Nanobody substitutions tried against a LuxR family protein

The target was a LuxR family regulatory protein from Burkholderia oklahomensis, possibly only one domain of it.

Target sequence: MQALSSAAAPEPAVTLSPRERQVLNRVVRGRTSARIAEWLHLSVETVETYRLRLMRKLGVGDITGLMRLASKEGMPDTGNG

Starting nanobody, numbered sequentially along the chain: QVQLQESGGGLVQPGGSLRLSCAASGLTIGLSLMSWYRQAPGKERELVATTTPGGTRTQYADSVKGRFTISRDNAKNTVSLQMNSLKPEDTAVYYCNLLDLLGDDDVHYWGQGTQVTVSS

Folding the sequences together gives this model.
């Protein structure tokens, strides 16, 4: 892979926040909201809010659709986030 | 290794159309933001269009709204840009970009680009 190191290209406005990304990566590896909440030192309700936000941003209507997009063959190792 | 290969560029008359395609290998694009950027001579690279993993959310530069349409085919691991009503100011090298949403860090992958020239 070669990355072009041109001047920083503008980021799309629809990208995920760092918290949304952390939640996404645990959700697709099968972590429950309760475990994610413990790991991130958040309430379960807060984690559920991040799940809704990230799914809205990604254009996915439910968890089944999200998991379908997350191909196991293309995913990084399921261990650490 | 992750690679992106653009195709479909060329010379076209004003008012014409082109369809760019970007094939990804080494990574499935299902959980990736896929974007097209362009860079005209003497100008900075600019974002043209982005589509989300679900394909239902899109973003376009104001200069291309209504004329360009981004689409993705996750099964074929491709993203495309349909460019209609082309203008001389659309002349640029167009780059495919993949932002991988998995993992701890934002990782961008870039294609080598395909030239689009709009000239009478």
């Amino acid at each position: 892979m070669q990355a072009l190191s041109s001047a920083a290209a503008p980021e799309p406005a629809v990208t995920l926040s760092p918290r949304e990304r952390q939640v996404l990566n645990r959700v697709v590896r099968g972590r429950t909201s309760a475990r994610i909440a413990e790991w991130l030192h958040l309430s379960v309700e807060t984690v559920e809010t991040y799940r809704l936000r990230l799914m809205r941003k990604l254009g996915v209507g439910d968890i089944t659709g999200l998991m379908r997009l997350a191909s196991k063959e293309g995913m990084p190792d399921t261990g650490n986030g | 290794q992750v690679q992106l290969q653009e195709s479909g560029g060329g010379l076209v008359q004003p008012g014409g159309s082109l369809r760019l395609s970007c094939a990804a290998s080494g990574l499935t694009i299902g959980l990736s933001l896929m974007s097209w950027y362009r860079q005209a001579p003497g100008k900075e690279r600019e974002l043209v269009a982005t589509t989300t993993p679900g394909g239902t959310r899109t973003q376009y530069a104001d200069s291309v709204k209504g004329r360009f349409t981004i689409s993705r085919d996750n099964a074929k691991n491709t993203v495309s840009l349909q460019m209609n009503s082309l203008k001389p100011e659309d002349t640029a090298v167009y780059y495919c970009n993949l932002l991988d949403l998995l993992g701890d860090d934002d990782v961008h992958y870039w294609g080598q680009g395909t030239q689009v020239t709009v000239s009478s």

Both the structures and the verdicts on binding were computed, the verdicts coming from scores of the predicted interfaces, and nothing was measured.

The first mutant carried P53->A + R57->P + G103->S + D104->P. In the starting design, the first incumbent, P53 in CDR2 lay against target L58, and the R57 side chain hydrogen-bonded to the backbone of target R56. In CDR3, the backbone of G103 hydrogen-bonded to target R21 and N25, while D104 only grazed R21 and R26. There was reason to expect that the four substitutions together made binding to the target weaker, so the incumbent stayed. The model gave no placement of the new residues that could be trusted. Lost contact with L58 may have contributed, but four changes at once cannot be told apart.

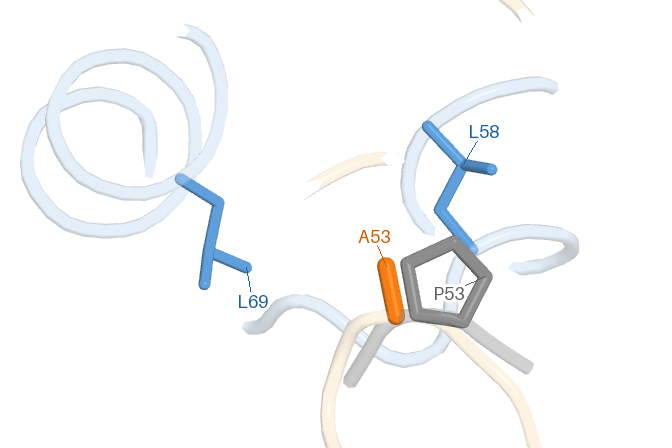
Close-up of P53->A with target residues L58 and L69, the old side chain in gray, the new one in orange and the target in blue. In every panel, a dashed line is a polar contact in that particular model; the description keeps to bonds found in a majority of the models.

The second mutant carried L102->I alone. L102, in CDR3, brushed target R21, N25 and V28 without packing firmly on any of them. Owing to L102->I, the modelled complex stayed about as it was, neither gaining nor losing, and the incumbent was kept. I102 made the same light contacts and also reached R29. Both side chains are greasy and of equal size, which probably explains the tolerance.

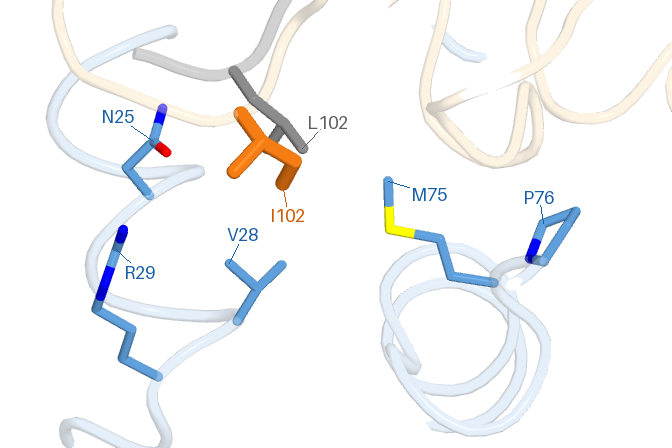
Close-up of L102->I with target residues N25, V28, R29, M75 and P76.

Next came L31->A + D105->F. L31, in CDR1, packed against target L69 and A70, and the backbone of D105 in CDR3 hydrogen-bonded to target R21. Per the model, the pair probably impaired recognition of the target, and by a large margin; the incumbent stood. Neither new residue was placed reliably. Alanine is much smaller than leucine and would fill less of the space beside L69 and A70, a likely part of the loss, though D105->F may have shared in it.

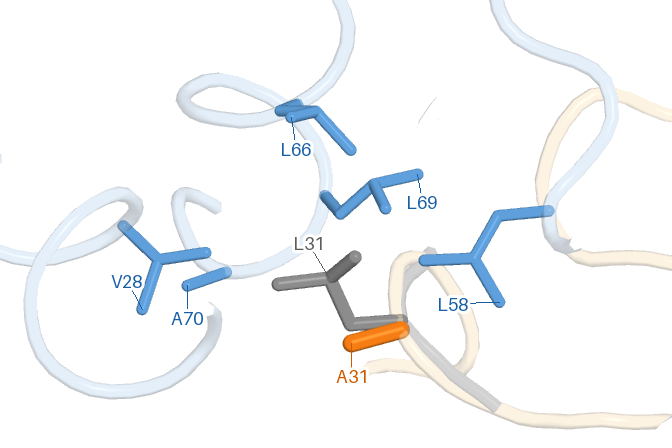
Close-up of L31->A with target residues V28, L58, L66, L69 and A70.

Another CDR3 pair followed, D104->L + H108->N. D104 skimmed target R21 and R26, and the H108 side chain hydrogen-bonded to target E11. In comparison to the incumbent, the mutant showed a predicted loss of affinity for the target, and it was not carried forward. The new contacts could not be read with confidence. D104->L removed a negative charge close to two arginines, which may have hurt, but the pair does not reveal how much each substitution mattered.

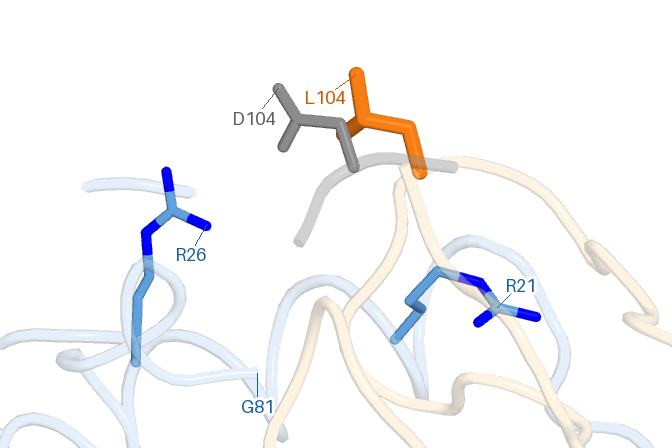
Close-up of D104->L with target residues R21, R26 and G81.

T52->K was then tried by itself. T52, in CDR2, packed on target V14 and L58, and its side chain hydrogen-bonded to the backbone of L58. There was reason to expect that T52->K made binding to the target much weaker, and the incumbent held. No dependable pose came out for K52. Lysine is long and positively charged, and target R56 and K57 are close by, so crowding and like charge are plausible causes.

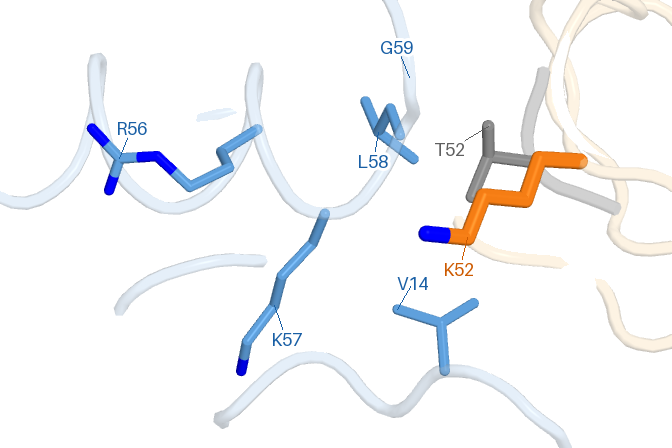
Close-up of T52->K with target residues V14, R56, K57, L58 and G59.

The next mutant returned to position 102 with L102->H. The incumbent still had L102 there, lightly touching target R21, N25 and V28. Owing to L102->H, the complex was predicted to weaken greatly, so the leucine remained. The model did not settle where H102 would sit. Isoleucine had been tolerated here, so the likely trouble was the exchange of a greasy side chain for a polar one.

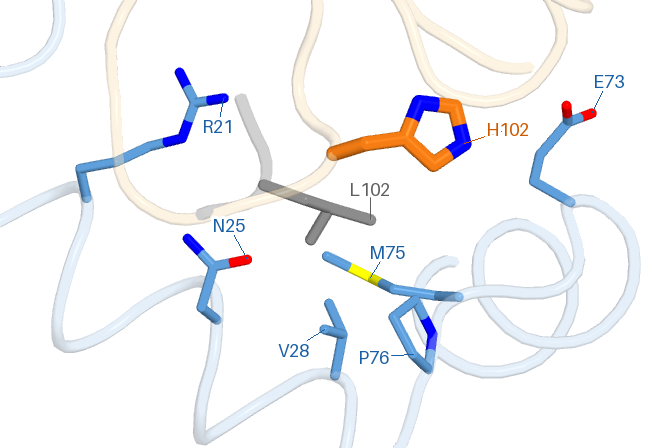
Close-up of L102->H with target residues R21, N25, V28, E73, M75 and P76.

P53->A, seen earlier in company, was now tested alone. P53 packed on target L58. Per the model, P53->A probably impaired recognition of the target, and the incumbent was retained. A53 had no reliable placement either. Alanine offers less surface than proline, so weaker packing on L58 is a fair guess. This substitution was therefore enough to cost predicted binding without the other three.

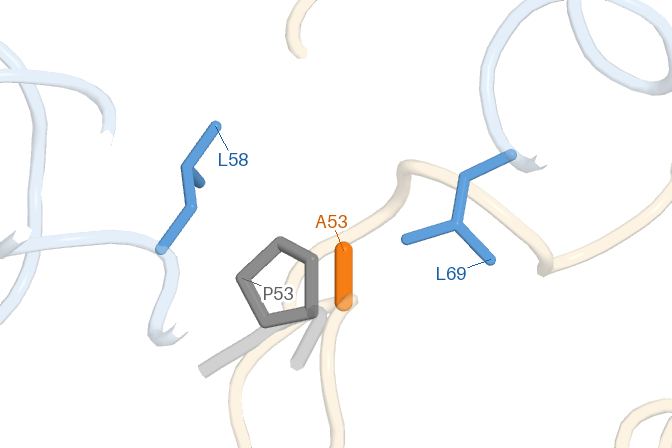
Close-up of P53->A with target residues L58 and L69.

The following mutant carried G55->N + R57->W, both in CDR2. G55 had no lasting contact with the target, while the R57 side chain hydrogen-bonded to the backbone of R56. In comparison to the incumbent, the mutant showed about the same predicted affinity for the target, and the incumbent was kept. N55 still touched nothing steadily. W57 gave up the bond to R56 and packed on target V14, as binder T52 lost its own packing there. One greasy contact may have stood in for the other.

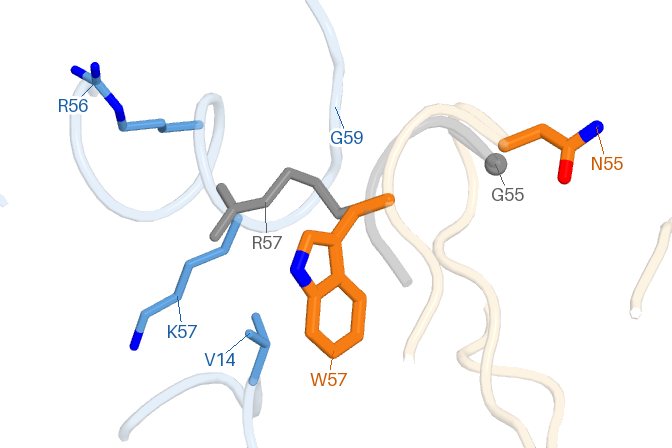
Close-up of G55->N and R57->W with target residues V14, R56, K57 and G59.

T52->N took up position 52 again. T52 was still packing on V14 and L58 and bonding to the backbone of L58. There was reason to expect that T52->N made binding to the target stronger, so this mutant became the incumbent. The N52 side chain hydrogen-bonded to the backbone of target K57 and kept its packing on L58. The hydrogen bonds from T56 and R57 were lost, so the contacts explain the gain only in part. Asparagine is polar and uncharged, and it may suit this spot better than lysine for that reason.

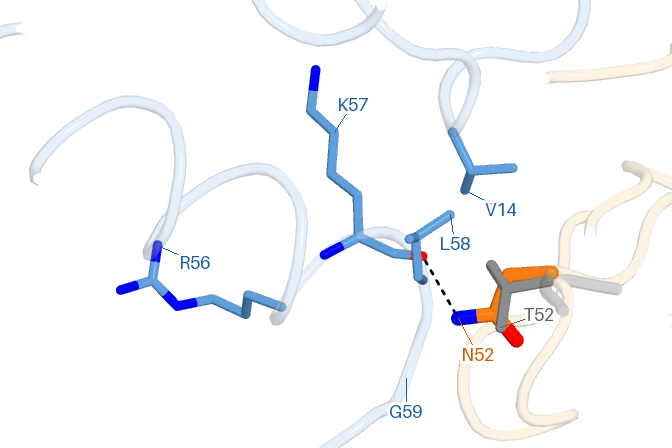
Close-up of T52->N with target residues V14, R56, K57, L58 and G59.

On that new background came G30->H, in CDR1. G30 merely grazed target L69. Owing to G30->H, the complex was predicted to weaken, and the N52 incumbent stayed. H30 touched L69 just as lightly, but the pose shifted: neighbouring L31 lost its packing on L69 and A70, and L33 lost T15. Histidine is far bulkier than glycine and may have pushed the loop out of place.

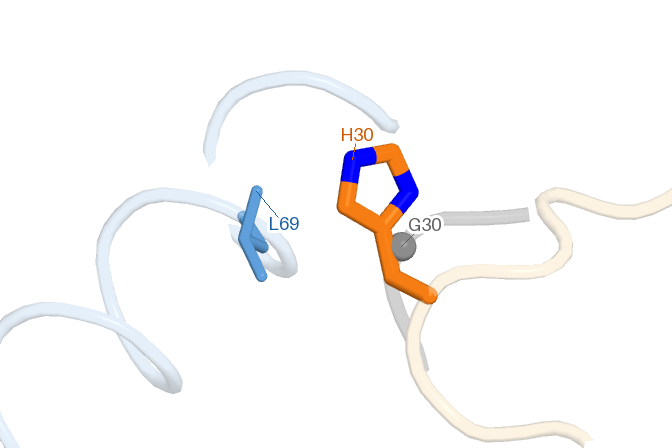
Close-up of G30->H with target residue L69.

L101->F + G103->D followed, both in CDR3. L101 packed on target L16, and its backbone hydrogen-bonded to R21 and N25; the backbone of G103 hydrogen-bonded to N25. Per the model, the pair probably enhanced recognition of the target, and it was carried forward as the incumbent. F101 packed on T15, L16, R21 and L58, while the backbone of D103 bonded to R21. The larger aromatic ring covering more of the target is a likely reason, though the pair was not separated, and the pose shifted as well.

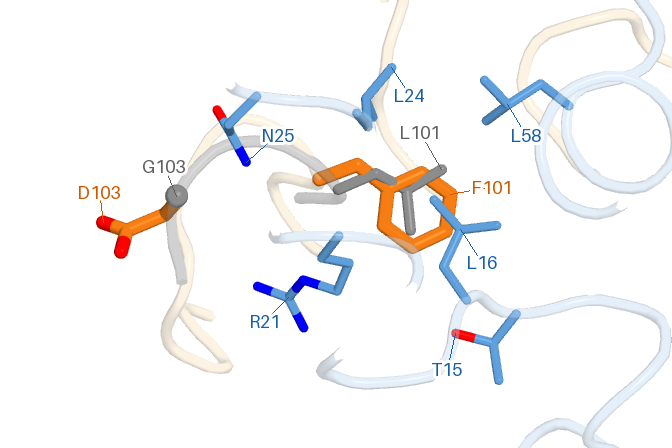
Close-up of L101->F and G103->D with target residues T15, L16, R21, L24, N25 and L58.

The next mutant carried L102->F + D104->S. In the new incumbent, L102 grazed target N25, V28, E73 and M75, whereas the D104 side chain hydrogen-bonded to N25 and formed a salt bridge with R26. In comparison to the incumbent, the mutant showed a large predicted loss of affinity for the target, and it was dropped. F102 packed more fully, on N25, V28 and M75, but S104 held no steady contact. The missing charge opposite R26 is the likelier cause, although the two substitutions came together.

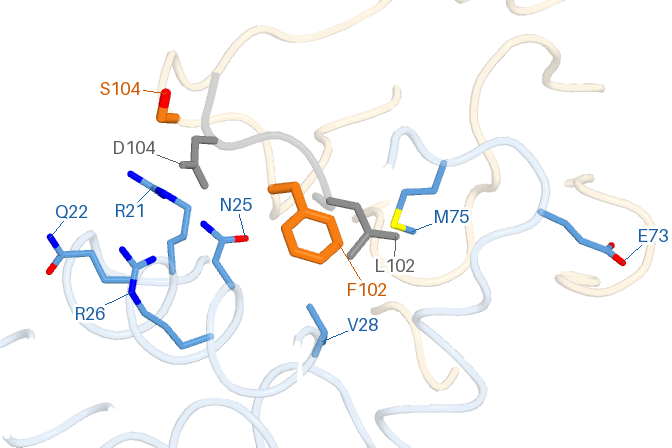
Close-up of L102->F and D104->S with target residues R21, Q22, N25, R26, V28, E73 and M75.

L31->F + F101->M was tried next. L31 now packed on target L58, L66, L69 and A70, and F101 on T15, L16, R21 and L58. There was reason to expect that the pair made binding to the target much weaker, and the incumbent held its place. Neither new side chain could be placed with confidence. Both replacements are greasy, so a poor fit of shape is possible, but which one did the harm is unknown.

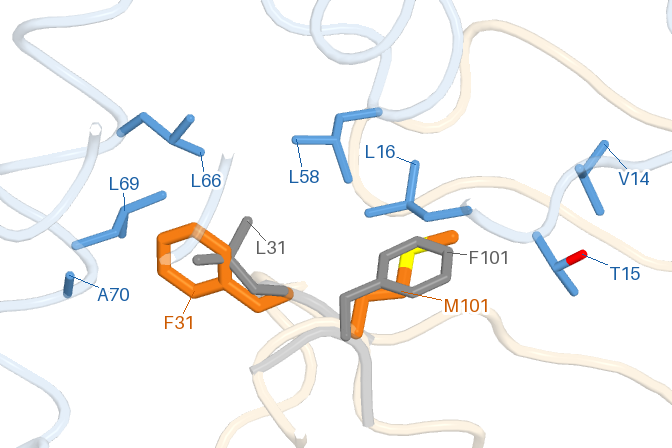
Close-up of L31->F and F101->M with target residues V14, T15, L16, L58, L66, L69 and A70.

D105->S was tested alone. The backbone of D105 hydrogen-bonded to target R21. Owing to D105->S, the modelled complex stayed much as before, and the incumbent was kept. The backbone of S105 made the same bond. Since that contact does not use the side chain, a change of side chain may matter little here.

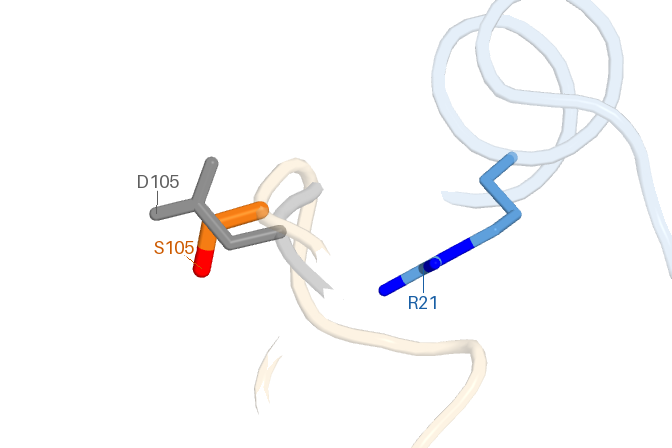
Close-up of D105->S with target residue R21.

L33->I changed a CDR1 residue that packed on target P10 and V14. Per the model, L33->I probably impaired recognition of the target severely, so L33 remained. I33 had no trustworthy pose. Leucine and isoleucine are equally greasy and differ only in branching, so shape may be at issue; the contacts do not settle it.

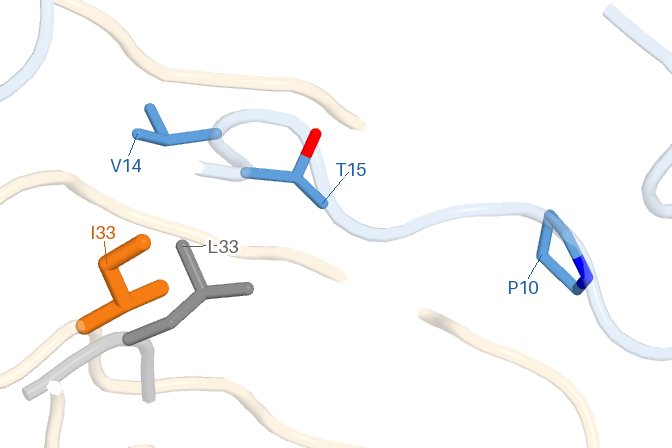
Close-up of L33->I with target residues P10, V14 and T15.

P53->H revisited the proline that packed on target L58. In comparison to the incumbent, the mutant with P53->H showed a large predicted loss of affinity for the target, and it went no further. H53 could not be placed reliably. Histidine is larger and more polar than proline, a likely mismatch for greasy L58.

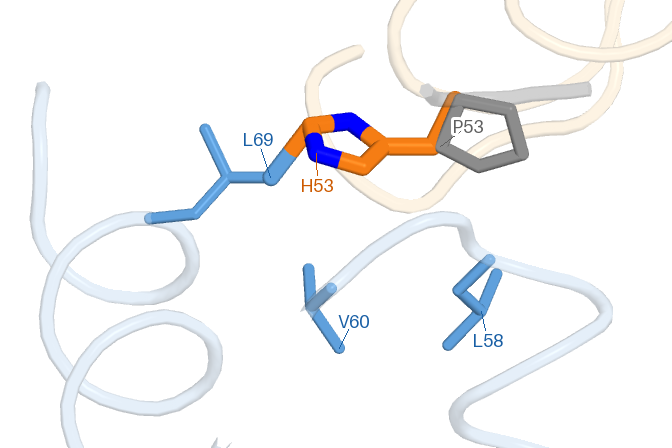
Close-up of P53->H with target residues L58, V60 and L69.

A set of four came next: G30->R + L31->K + F101->S + V107->I. G30 grazed L69, L31 packed on L58, L66, L69 and A70, F101 packed on T15, L16, R21 and L58, and V107 skimmed R21. There was reason to expect that the set made binding to the target much weaker, and the incumbent stayed. The model offered no firm pose for any of the four. Putting a charged and a small polar residue where two greasy ones had packed probably hurt, but their shares are unknown.

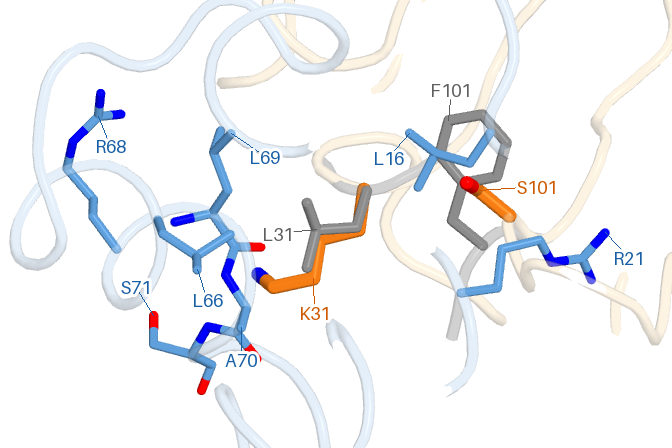
Close-up of L31->K and F101->S, laid onto the earlier design's pose, with target residues L16, R21, L66, R68, L69, A70 and S71.

F101->L + V107->D followed. F101 still packed on T15, L16, R21 and L58, and V107 still grazed R21. Owing to the pair, the complex was predicted to weaken greatly, and the incumbent was kept. L101 packed on L16 alone, and D107 made no lasting contact. The smaller, non-aromatic side chain covering less of the target is the likely reason, with V107->D a possible accomplice.

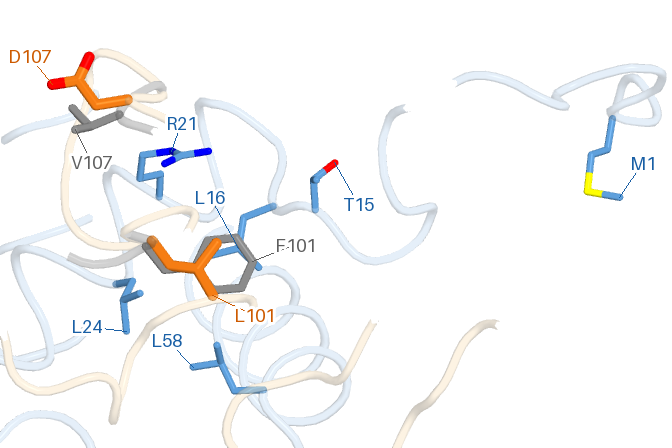
Close-up of F101->L and V107->D with target residues M1, T15, L16, R21, L24 and L58.

The next mutant carried T28->S + R57->P + D105->S + D106->N. T28 packed on target K72. The R57 side chain bonded to the backbone of A13 but lay near R56, which has the same charge. The backbone of D105 bonded to R21, and D106 formed a salt bridge with R21. Per the model, the set probably enhanced recognition of the target, and it became the incumbent. S28 kept K72, N106 kept a hydrogen bond to R21, and P57 and S105 had no steady contact. Relief of the like charge between R57 and R56 may have helped, but the set was never split, and the pose shifted.

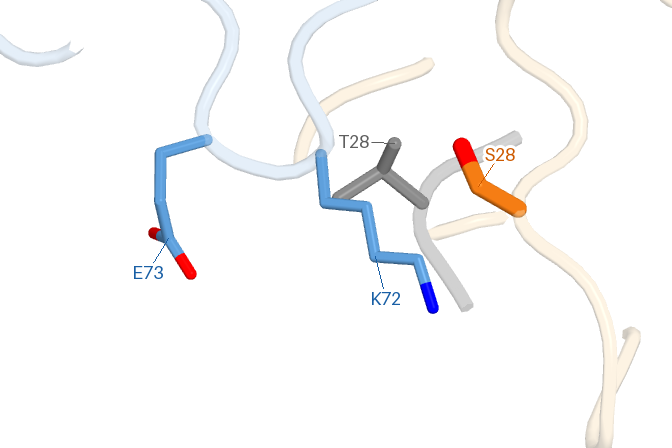
Close-up of T28->S with target residues K72 and E73.

That last mutant was the best design overall, predicted to bind far better than the starting nanobody, with moderate confidence in its interface. It combined T28->S, T52->N, R57->P, L101->F, G103->D, D105->S and D106->N.

Final nanobody: QVQLQESGGGLVQPGGSLRLSCAASGLSIGLSLMSWYRQAPGKERELVATTNPGGTPTQYADSVKGRFTISRDNAKNTVSLQMNSLKPEDTAVYYCNLLDFLDDSNVHYWGQGTQVTVSS

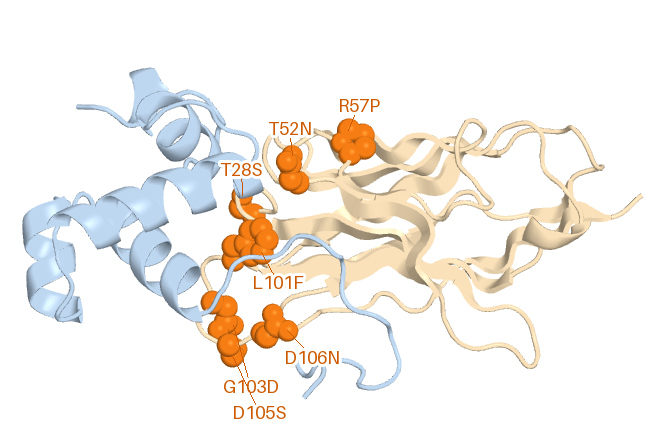
The whole final complex, with the target in pale blue, the binder in pale orange and the side chains that differ from the start as orange spheres.

So what does this target want from a binder, as far as the predictions go? They favor greasy side chains of the right shape in CDR1. L33 is the clearer case, since even isoleucine alone cost a great deal. L31, beside L69 and A70, lost with alanine, phenylalanine and lysine, though always in company. Position 30 is best left as glycine.

In CDR2, the predictions favor proline at 53 against L58, since both alanine and histidine lost on their own. At 52 they favor a compact, uncharged polar residue, with asparagine ahead of threonine and lysine to be avoided. Position 57 looks more permissive, and arginine is not needed there.

In CDR3, they favor phenylalanine at 101 over T15, L16 and L58, though every test there included another substitution. Position 102 accepted leucine or isoleucine but not histidine. An acidic residue at 104, near N25 and R26, looks worth keeping, with the same caution about combined changes. At 105 the side chain seems to matter little, and at 106 asparagine can still bond to R21. Above all, the predictions advise against placing polar or charged groups where the binder meets the target's greasy patches, and against adding positive charge beside R56 and K57.